# Reading swaps in a minibinder for elongation factor P

The target is elongation factor P from *Tropheryma whipplei*: MASTSDIRNGVVLNINGQLNTVIEFQHVKPGKGGAFVRTKLKNILTGKVVDKTFNAGASVVLENVDRRDCTYLYRDADSFVFMDLADYDQIRLTASQVASAANYLSDNQKVVIATHNNAPLYVDLPPSVVLAVTHTEPGVQADRSTGGTKPATLETGYQIQVPLFITVGTRIRVDTRTGAYIGKA

The starting binder has 63 residues: SEEERARERAKERMLELLSEWNRKRRAGTLSPRFQELLQEMVEAAKAGDYERAEELFREAMRE

Structure prediction before any mutation:
Amino acid sequence: MASTSDIRNGVVLNINGQLNTVIEFQHVKPGKGGAFVRTKLKNILTGKVVDKTFNAGASVVLENVDRRDCTYLYRDADSFVFMDLADYDQIRLTASQVASAANYLSDNQKVVIATHNNAPLYVDLPPSVVLAVTHTEPGVQADRSTGGTKPATLETGYQIQVPLFITVGTRIRVDTRTGAYIGKA
Amino acid sequence: SEEERARERAKERMLELLSEWNRKRRAGTLSPRFQELLQEMVEAAKAGDYERAEELFREAMRE
């Protein structure tokens, strides 16, 4: 049986069937009234952050979320297939479970997959990845409306803005959180 | 330990072999023999038979 005394940053709470990671917590003992714990919770599936207060000593449900080091193998029509590097098991995720990470997955990309009760939840990428540009137009300075950037298609099919000097075949570092060009690799 | 080193080496070999598998798959040069060896290496590594996994890796890389 877990209680509010077990709340720490990083633990996962099950609240009304939804998994939430504790990102902040504070125990409060007011001069009058009962003690309580304020938390900020991030929903693992939606990413939404909410505040929630628990009476001190209240029962909470902790969940075990395993994080597995994996490598991306391939995709087929409905799924992305990865291999767990510890036991060589193959793990299939749906497109919704991969979500925006699909924009940055190249062959053999190392990822972390979060699982709960052996069911995959989501994919975490490194903060940046290196990807090759497969299409972009020549960067001519005749039109200044773009502010010195141009569209480029990456080997994953994702399109980002890059400096005009970037050419097809260039390997570039891309921020996986914002989609921004960071630099040449 | 020796076991930890062998496990880590097998992991590194597996990543290298999977990289080669993807290269061959995209180039259209992936042979049935290569696929057999990859699968056998996966099974050997799962069983903790890292010596056999190393042998299978080396044979696959020659394909």
């Amino acid at each position: 049986m877990a209680s509010t005394s077990d709340i720490r940053n990083g633990v996962v709470l099950n609240i009304n069937g939804q998994l939430n990671t504790v990102i902040e917590f504070q125990h409060v003992k007011p001069g009058k009234g009962g003690a309580f714990v304020r938390t900020k919770l991030k929903n693992i599936l939606t990413g939404k952050v909410v505040d929630k207060t628990f009476n001190a000593g209240a029962s909470v449900v902790l969940e075990n979320v395993d994080r597995r080091d994996c490598t991306y193998l391939y995709r087929d029509a409905d799924s992305f297939v990865f291999m767990d590097l510890a036991d060589y098991d193959q793990i299939r995720l749906t497109a919704s479970q991969v979500a925006s990470a699909a924009n940055y997955l190249s062959d053999n990309q190392k990822v972390v997959i979060a699982t709960h009760n052996n069911a995959p939840l989501y994919v975490d990428l490194p903060p940046s990845v290196v990807l090759a540009v497969t299409h972009t137009e020549p960067g001519v300075q005749a039109d200044r409306s773009t502010g010195g950037t141009k569209p480029a298609t990456l080997e994953t099919g994702y399109q980002i803005q890059v400096p005009l000097f970037i050419t097809v075949g260039t390997r570039i570092r891309v921020d996986t959180r914002t989609g921004a060009y960071i630099g040449k690799a | 330990s020796e076991e930890e080193r062998a496990r880590e080496r097998a992991k590194e070999r597996m990543l290298e072999l999977l990289s080669e598998w993807n290269r061959k798959r995209r180039a259209g040069t992936l042979s049935p023999r290569f696929q057999e060896l990859l699968q056998e290496m996966v099974e050997a590594a799962k069983a903790g038979d890292y010596e056999r996994a190393e042998e299978l890796f080396r044979e696959a890389m020659r394909e």

The site combines target strand residues T71, Y72, L73, Y74, M83, Y88, D89, N108 and K110 with loop residues L85, D87 and D107. The binder meets it with helices 1 and 2. All structures and changes in binding here come from prediction, not experiment.

Every swap alters the binder, and each candidate is compared with the parent sequence, the best design so far.

## 1. K46N

Does K46N make the binder bind better? No, it is predicted to bind worse. In helix 2, K46 packs against target Y88, whereas the asparagine variant yields no reliable pose. The shorter, neutral side chain may cover the ring less well.

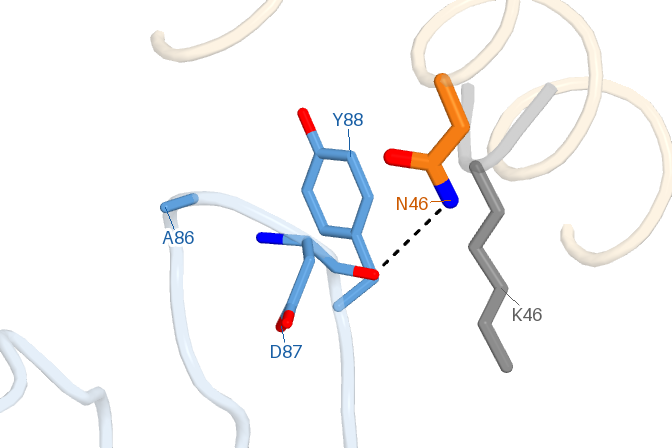
K46N near target A86, D87 and Y88, with the old side chain gray, the new one orange and target residues blue. In every panel, a dashed line is a polar contact in that particular model; a bond that most other predictions lack is treated as absent in the text.

## 2. S19Q/K46N

How does S19Q/K46N stack up against the parent sequence? Far behind it in predicted binding. S19 in helix 1 only grazes target N108, and K46 rests on target Y88. The candidate cannot be placed with confidence, so contacts cannot explain why it fares worse than K46N alone.

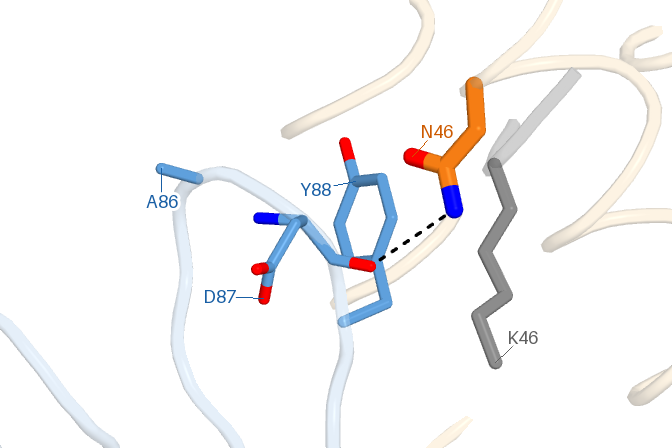
The K46N swap beside target A86, D87 and Y88.

## 3. S19Q/V42I

Is S19Q/V42I harmful or helpful? Helpful, the model suggests. Q19 packs against target N108, which serine hardly reached. In helix 2, V42 only brushes target M83 and Y88, while I42 settles against M83. Both larger side chains plausibly fill gaps, though neither can claim the credit alone. This becomes the parent sequence.

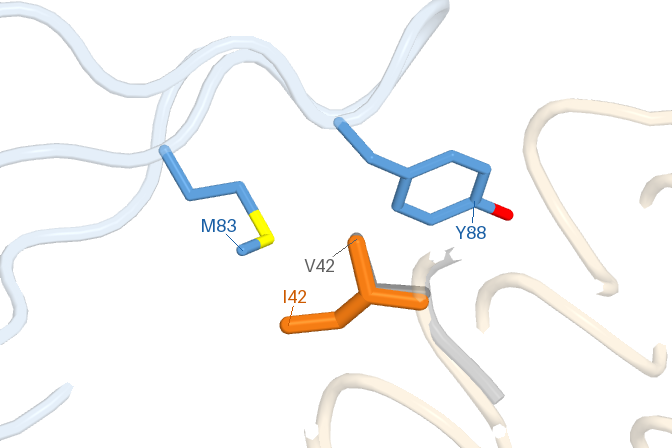
V42I with target M83 and Y88.

## 4. K11W

Does K11W improve binding? No, predicted binding falls sharply. K11 in helix 1 lies against target L85, and with tryptophan no dependable pose emerges. A broad, rigid ring may not fit where a flexible chain does.

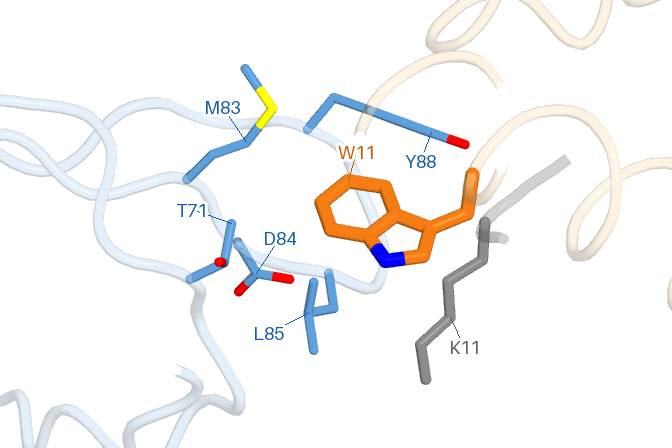
K11W among target T71, M83, D84, L85 and Y88.

## 5. R26D

Where does R26D stand against the parent sequence? Far behind, by prediction. R26 in helix 1 forms a salt bridge with target D107, while the aspartate variant has no convincing pose. Replacing an attractive charge with a repulsive one is the likely cause.

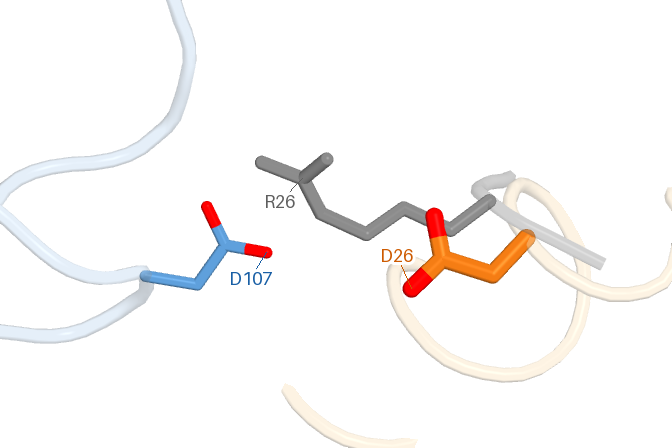
R26D and target D107.

## 6. L18M/Q19N

Does L18M/Q19N hurt or help? It hurts badly in the model. In helix 1, M18 packs on target L73 as leucine did, and N19 hydrogen-bonds to target N108 where glutamine packed. Binder W21 loses its contact with L73. These modest changes do not clearly explain so large a drop, and neither swap can be singled out.

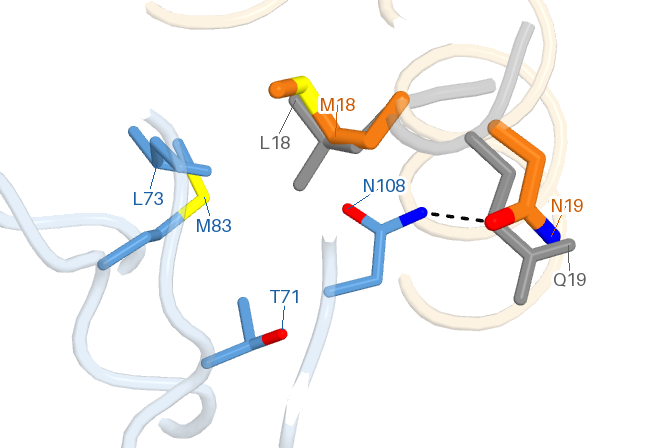
L18M/Q19N with target T71, L73, M83 and N108.

## 7. A10I

Does A10I make binding stronger? Yes, predicted binding goes up. Alanine and isoleucine alike only skim target Y88 from this helix 1 position, and binder W21 loses its packing on target L73, so the contacts leave the gain unexplained. A10I joins S19Q/V42I in the parent sequence.

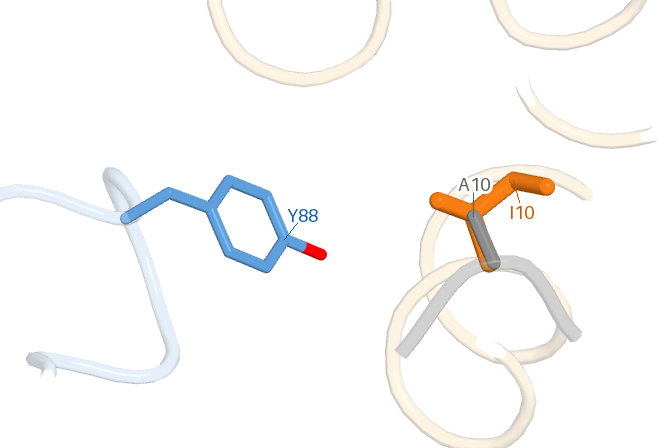
A10I near target Y88.

## 8. L15M/K46F

How does L15M/K46F compare with the parent sequence? It is predicted to trail far behind. L15 in helix 1 packs on target T71 and L85, while K46 now both covers target Y88 and forms a salt bridge with target D89. The candidate has no trustworthy pose. Phenylalanine cannot supply that bridge, but the methionine may share the blame.

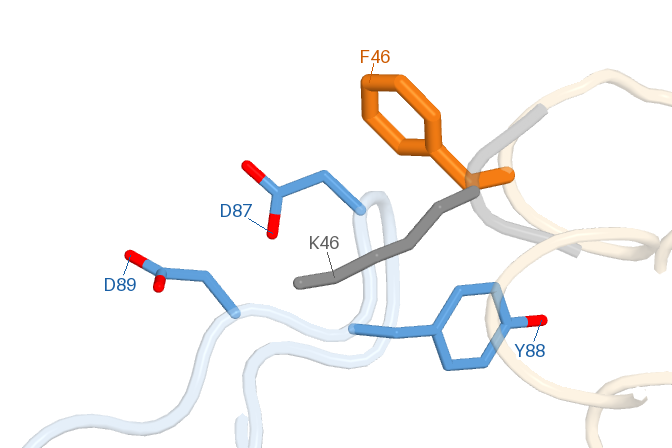
The K46F swap beside target D87, Y88 and D89.

## 9. R26I

Is R26I harmful or helpful? Very harmful, according to the prediction. Arginine's salt bridge with target D107 gives way to a glancing touch from isoleucine. Since even a neutral replacement fails, losing the positive partner seems costly without any added repulsion.

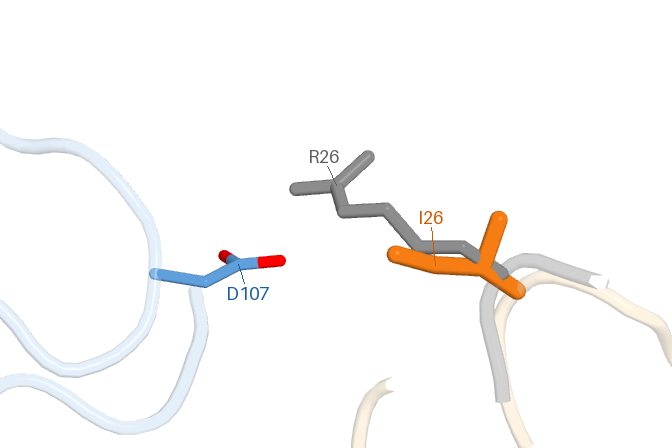
R26I and target D107.

## 10. N22Q/R26K

Does N22Q/R26K bind the target better? No, predicted binding stays about the same. K26 keeps the salt bridge with target D107, supporting the idea that positive charge is what counts there. In helix 1, Q22 retains asparagine's hydrogen bond to the backbone of target L73 and its packing on D107. It drops the hydrogen bond to target N108, and binder Q19 also loses its packing on N108. The parent sequence is kept.

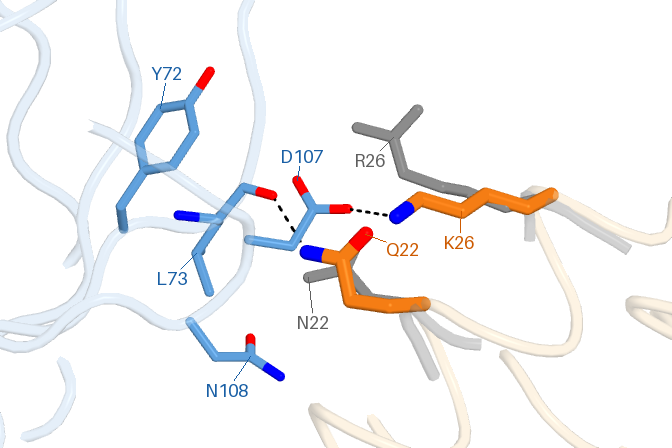
N22Q/R26K with target Y72, L73, D107 and N108.

## 11. N22D

How does N22D measure up to the parent sequence? Far below it in computed binding. N22 hydrogen-bonds to the target's L73 backbone and N108 and packs on D107. D22 instead rests on target Y74 in a shifted pose. Binder M14 and L18 gain target M83, and L15 trades target L85 for N108, but Q19's packing and R26's salt bridge vanish. Aspartate lacks the hydrogen-bond donor that asparagine and glutamine share, and probably repels D107 too.

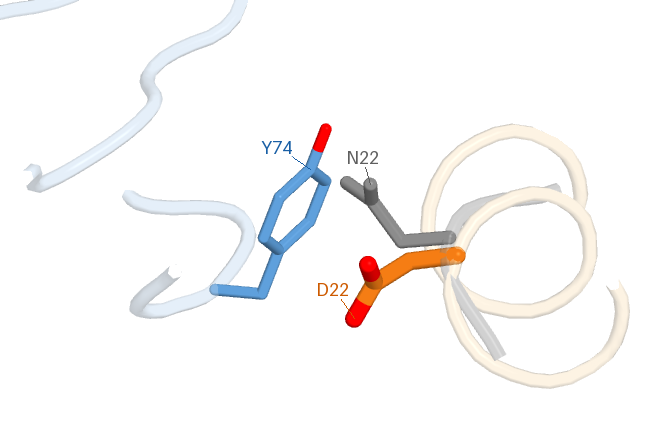
N22D near target Y74, with the old binder laid onto the new pose.

## 12. K11N

Is K11N a help or a hindrance? A hindrance, in the model. Lysine's packing on target L85 is replaced by hydrogen bonds to the L85 backbone and target Y88, plus packing on Y88. More contacts need not mean a better design: the new bonds may not repay the cost of pulling polar groups out of water.

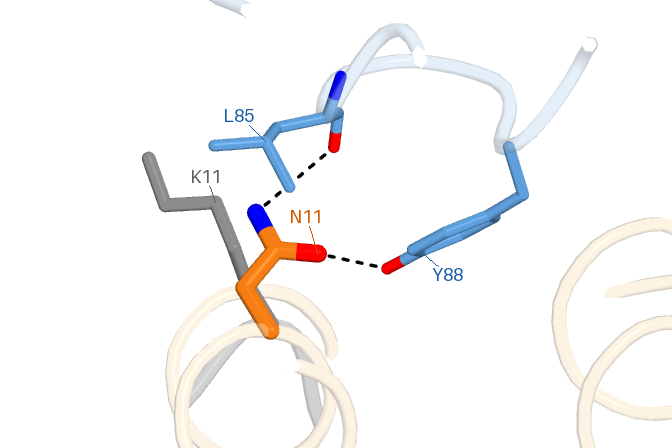
K11N with target L85 and Y88.

## 13. Q19P

Does Q19P improve binding? No, it is expected to bind worse. Proline still packs on target N108, as glutamine did, while binder I42 moves from target M83 to Y88. Proline cannot donate a backbone hydrogen bond, so it may distort helix 1.

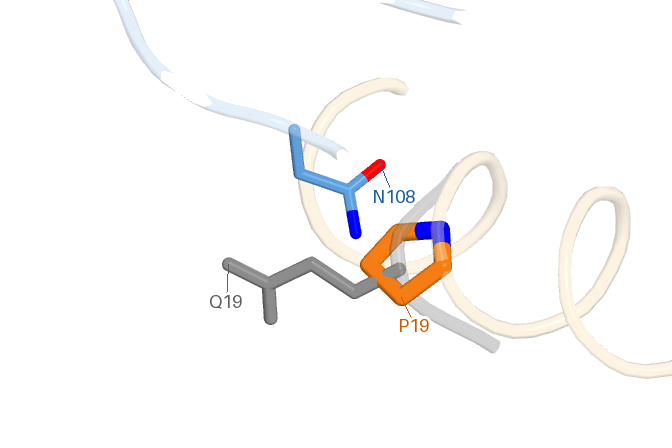
Q19P and target N108.

## 14. I42F

How does I42F fare against the parent sequence? It lands far behind in the prediction. I42 packs on target M83, but phenylalanine leaves the binder without a credible pose. The space that accepts valine or isoleucine is probably too tight for a ring.

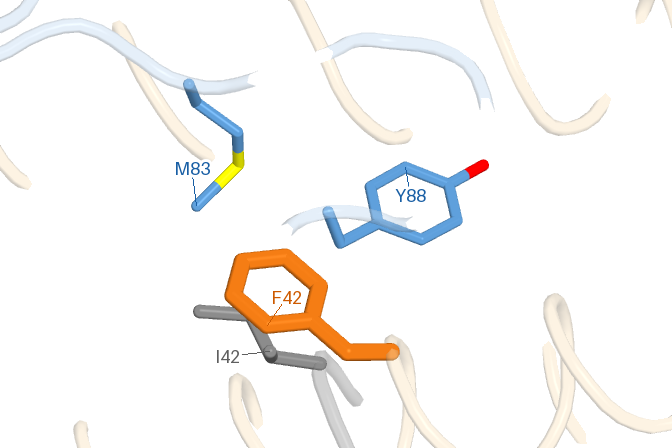
I42F with target M83 and Y88.

## 15. Q19R

Is Q19R harmful or helpful? Helpful, going by predicted binding. Arginine packs on target N108, as glutamine did, and binder W21 regains target L73. The longer side chain may seat helix 1 better, and its charge may suit nearby target D107, although it forms no salt bridge. Q19R enters the parent sequence.

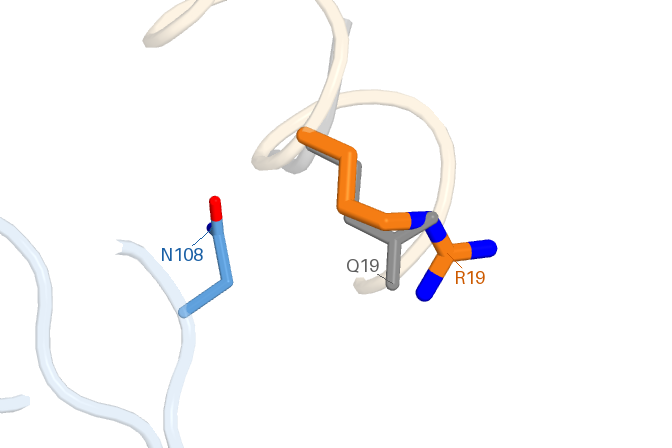
Q19R and target N108.

## 16. E43R

Does E43R strengthen binding? No, computed binding is roughly level. Neither glutamate nor arginine at this helix 2 position makes lasting contact with the target, which probably explains why reversing the charge matters so little. The parent sequence stays.

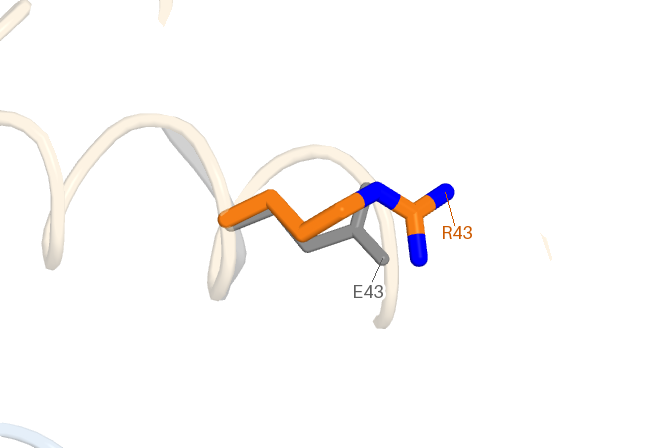
E43R, with no target residue close enough to be drawn.

## What the target asks for

The best design carries A10I/S19R/V42I and is predicted to bind far better than the start, with a confidently modelled interface: SEEERARERIKERMLELLREWNRKRRAGTLSPRFQELLQEMIEAAKAGDYERAEELFREAMRE

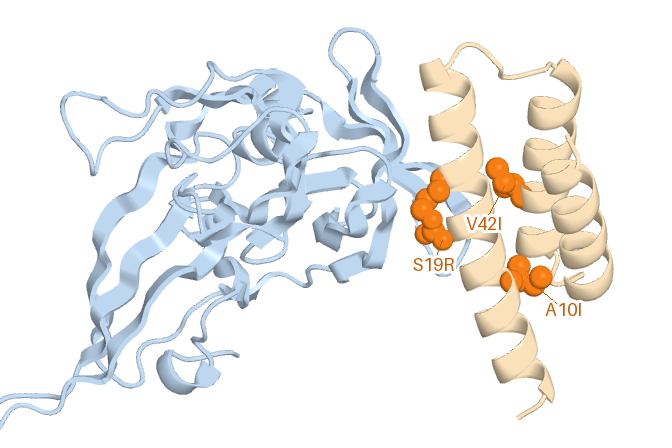
The final complex, with the target pale blue, the binder pale orange and side chains that differ from the start as orange spheres.

The predictions favor a nonpolar face on helix 1: binder M14 on target Y88, L15 on T71 and L85, L18 on L73, and W21 on L73 and Y74. From helix 2, a medium-sized branched side chain at 42 fits target M83, while A45 and K46 cover Y88.

Around that face, they favor positive charges opposite the target's acids, with binder R26 meeting D107 and K46 meeting D89. Position 22 suits a neutral amide that can hydrogen-bond to the target's L73 backbone, and position 19 does best with arginine against N108. Isoleucine at 10 is also favored, for reasons the contacts do not reveal.

The predictions argue against aspartate at 22 or 26, an uncharged side chain at 26, bulky rings at 11 or 42, asparagine at 11 or 46, and proline at 19.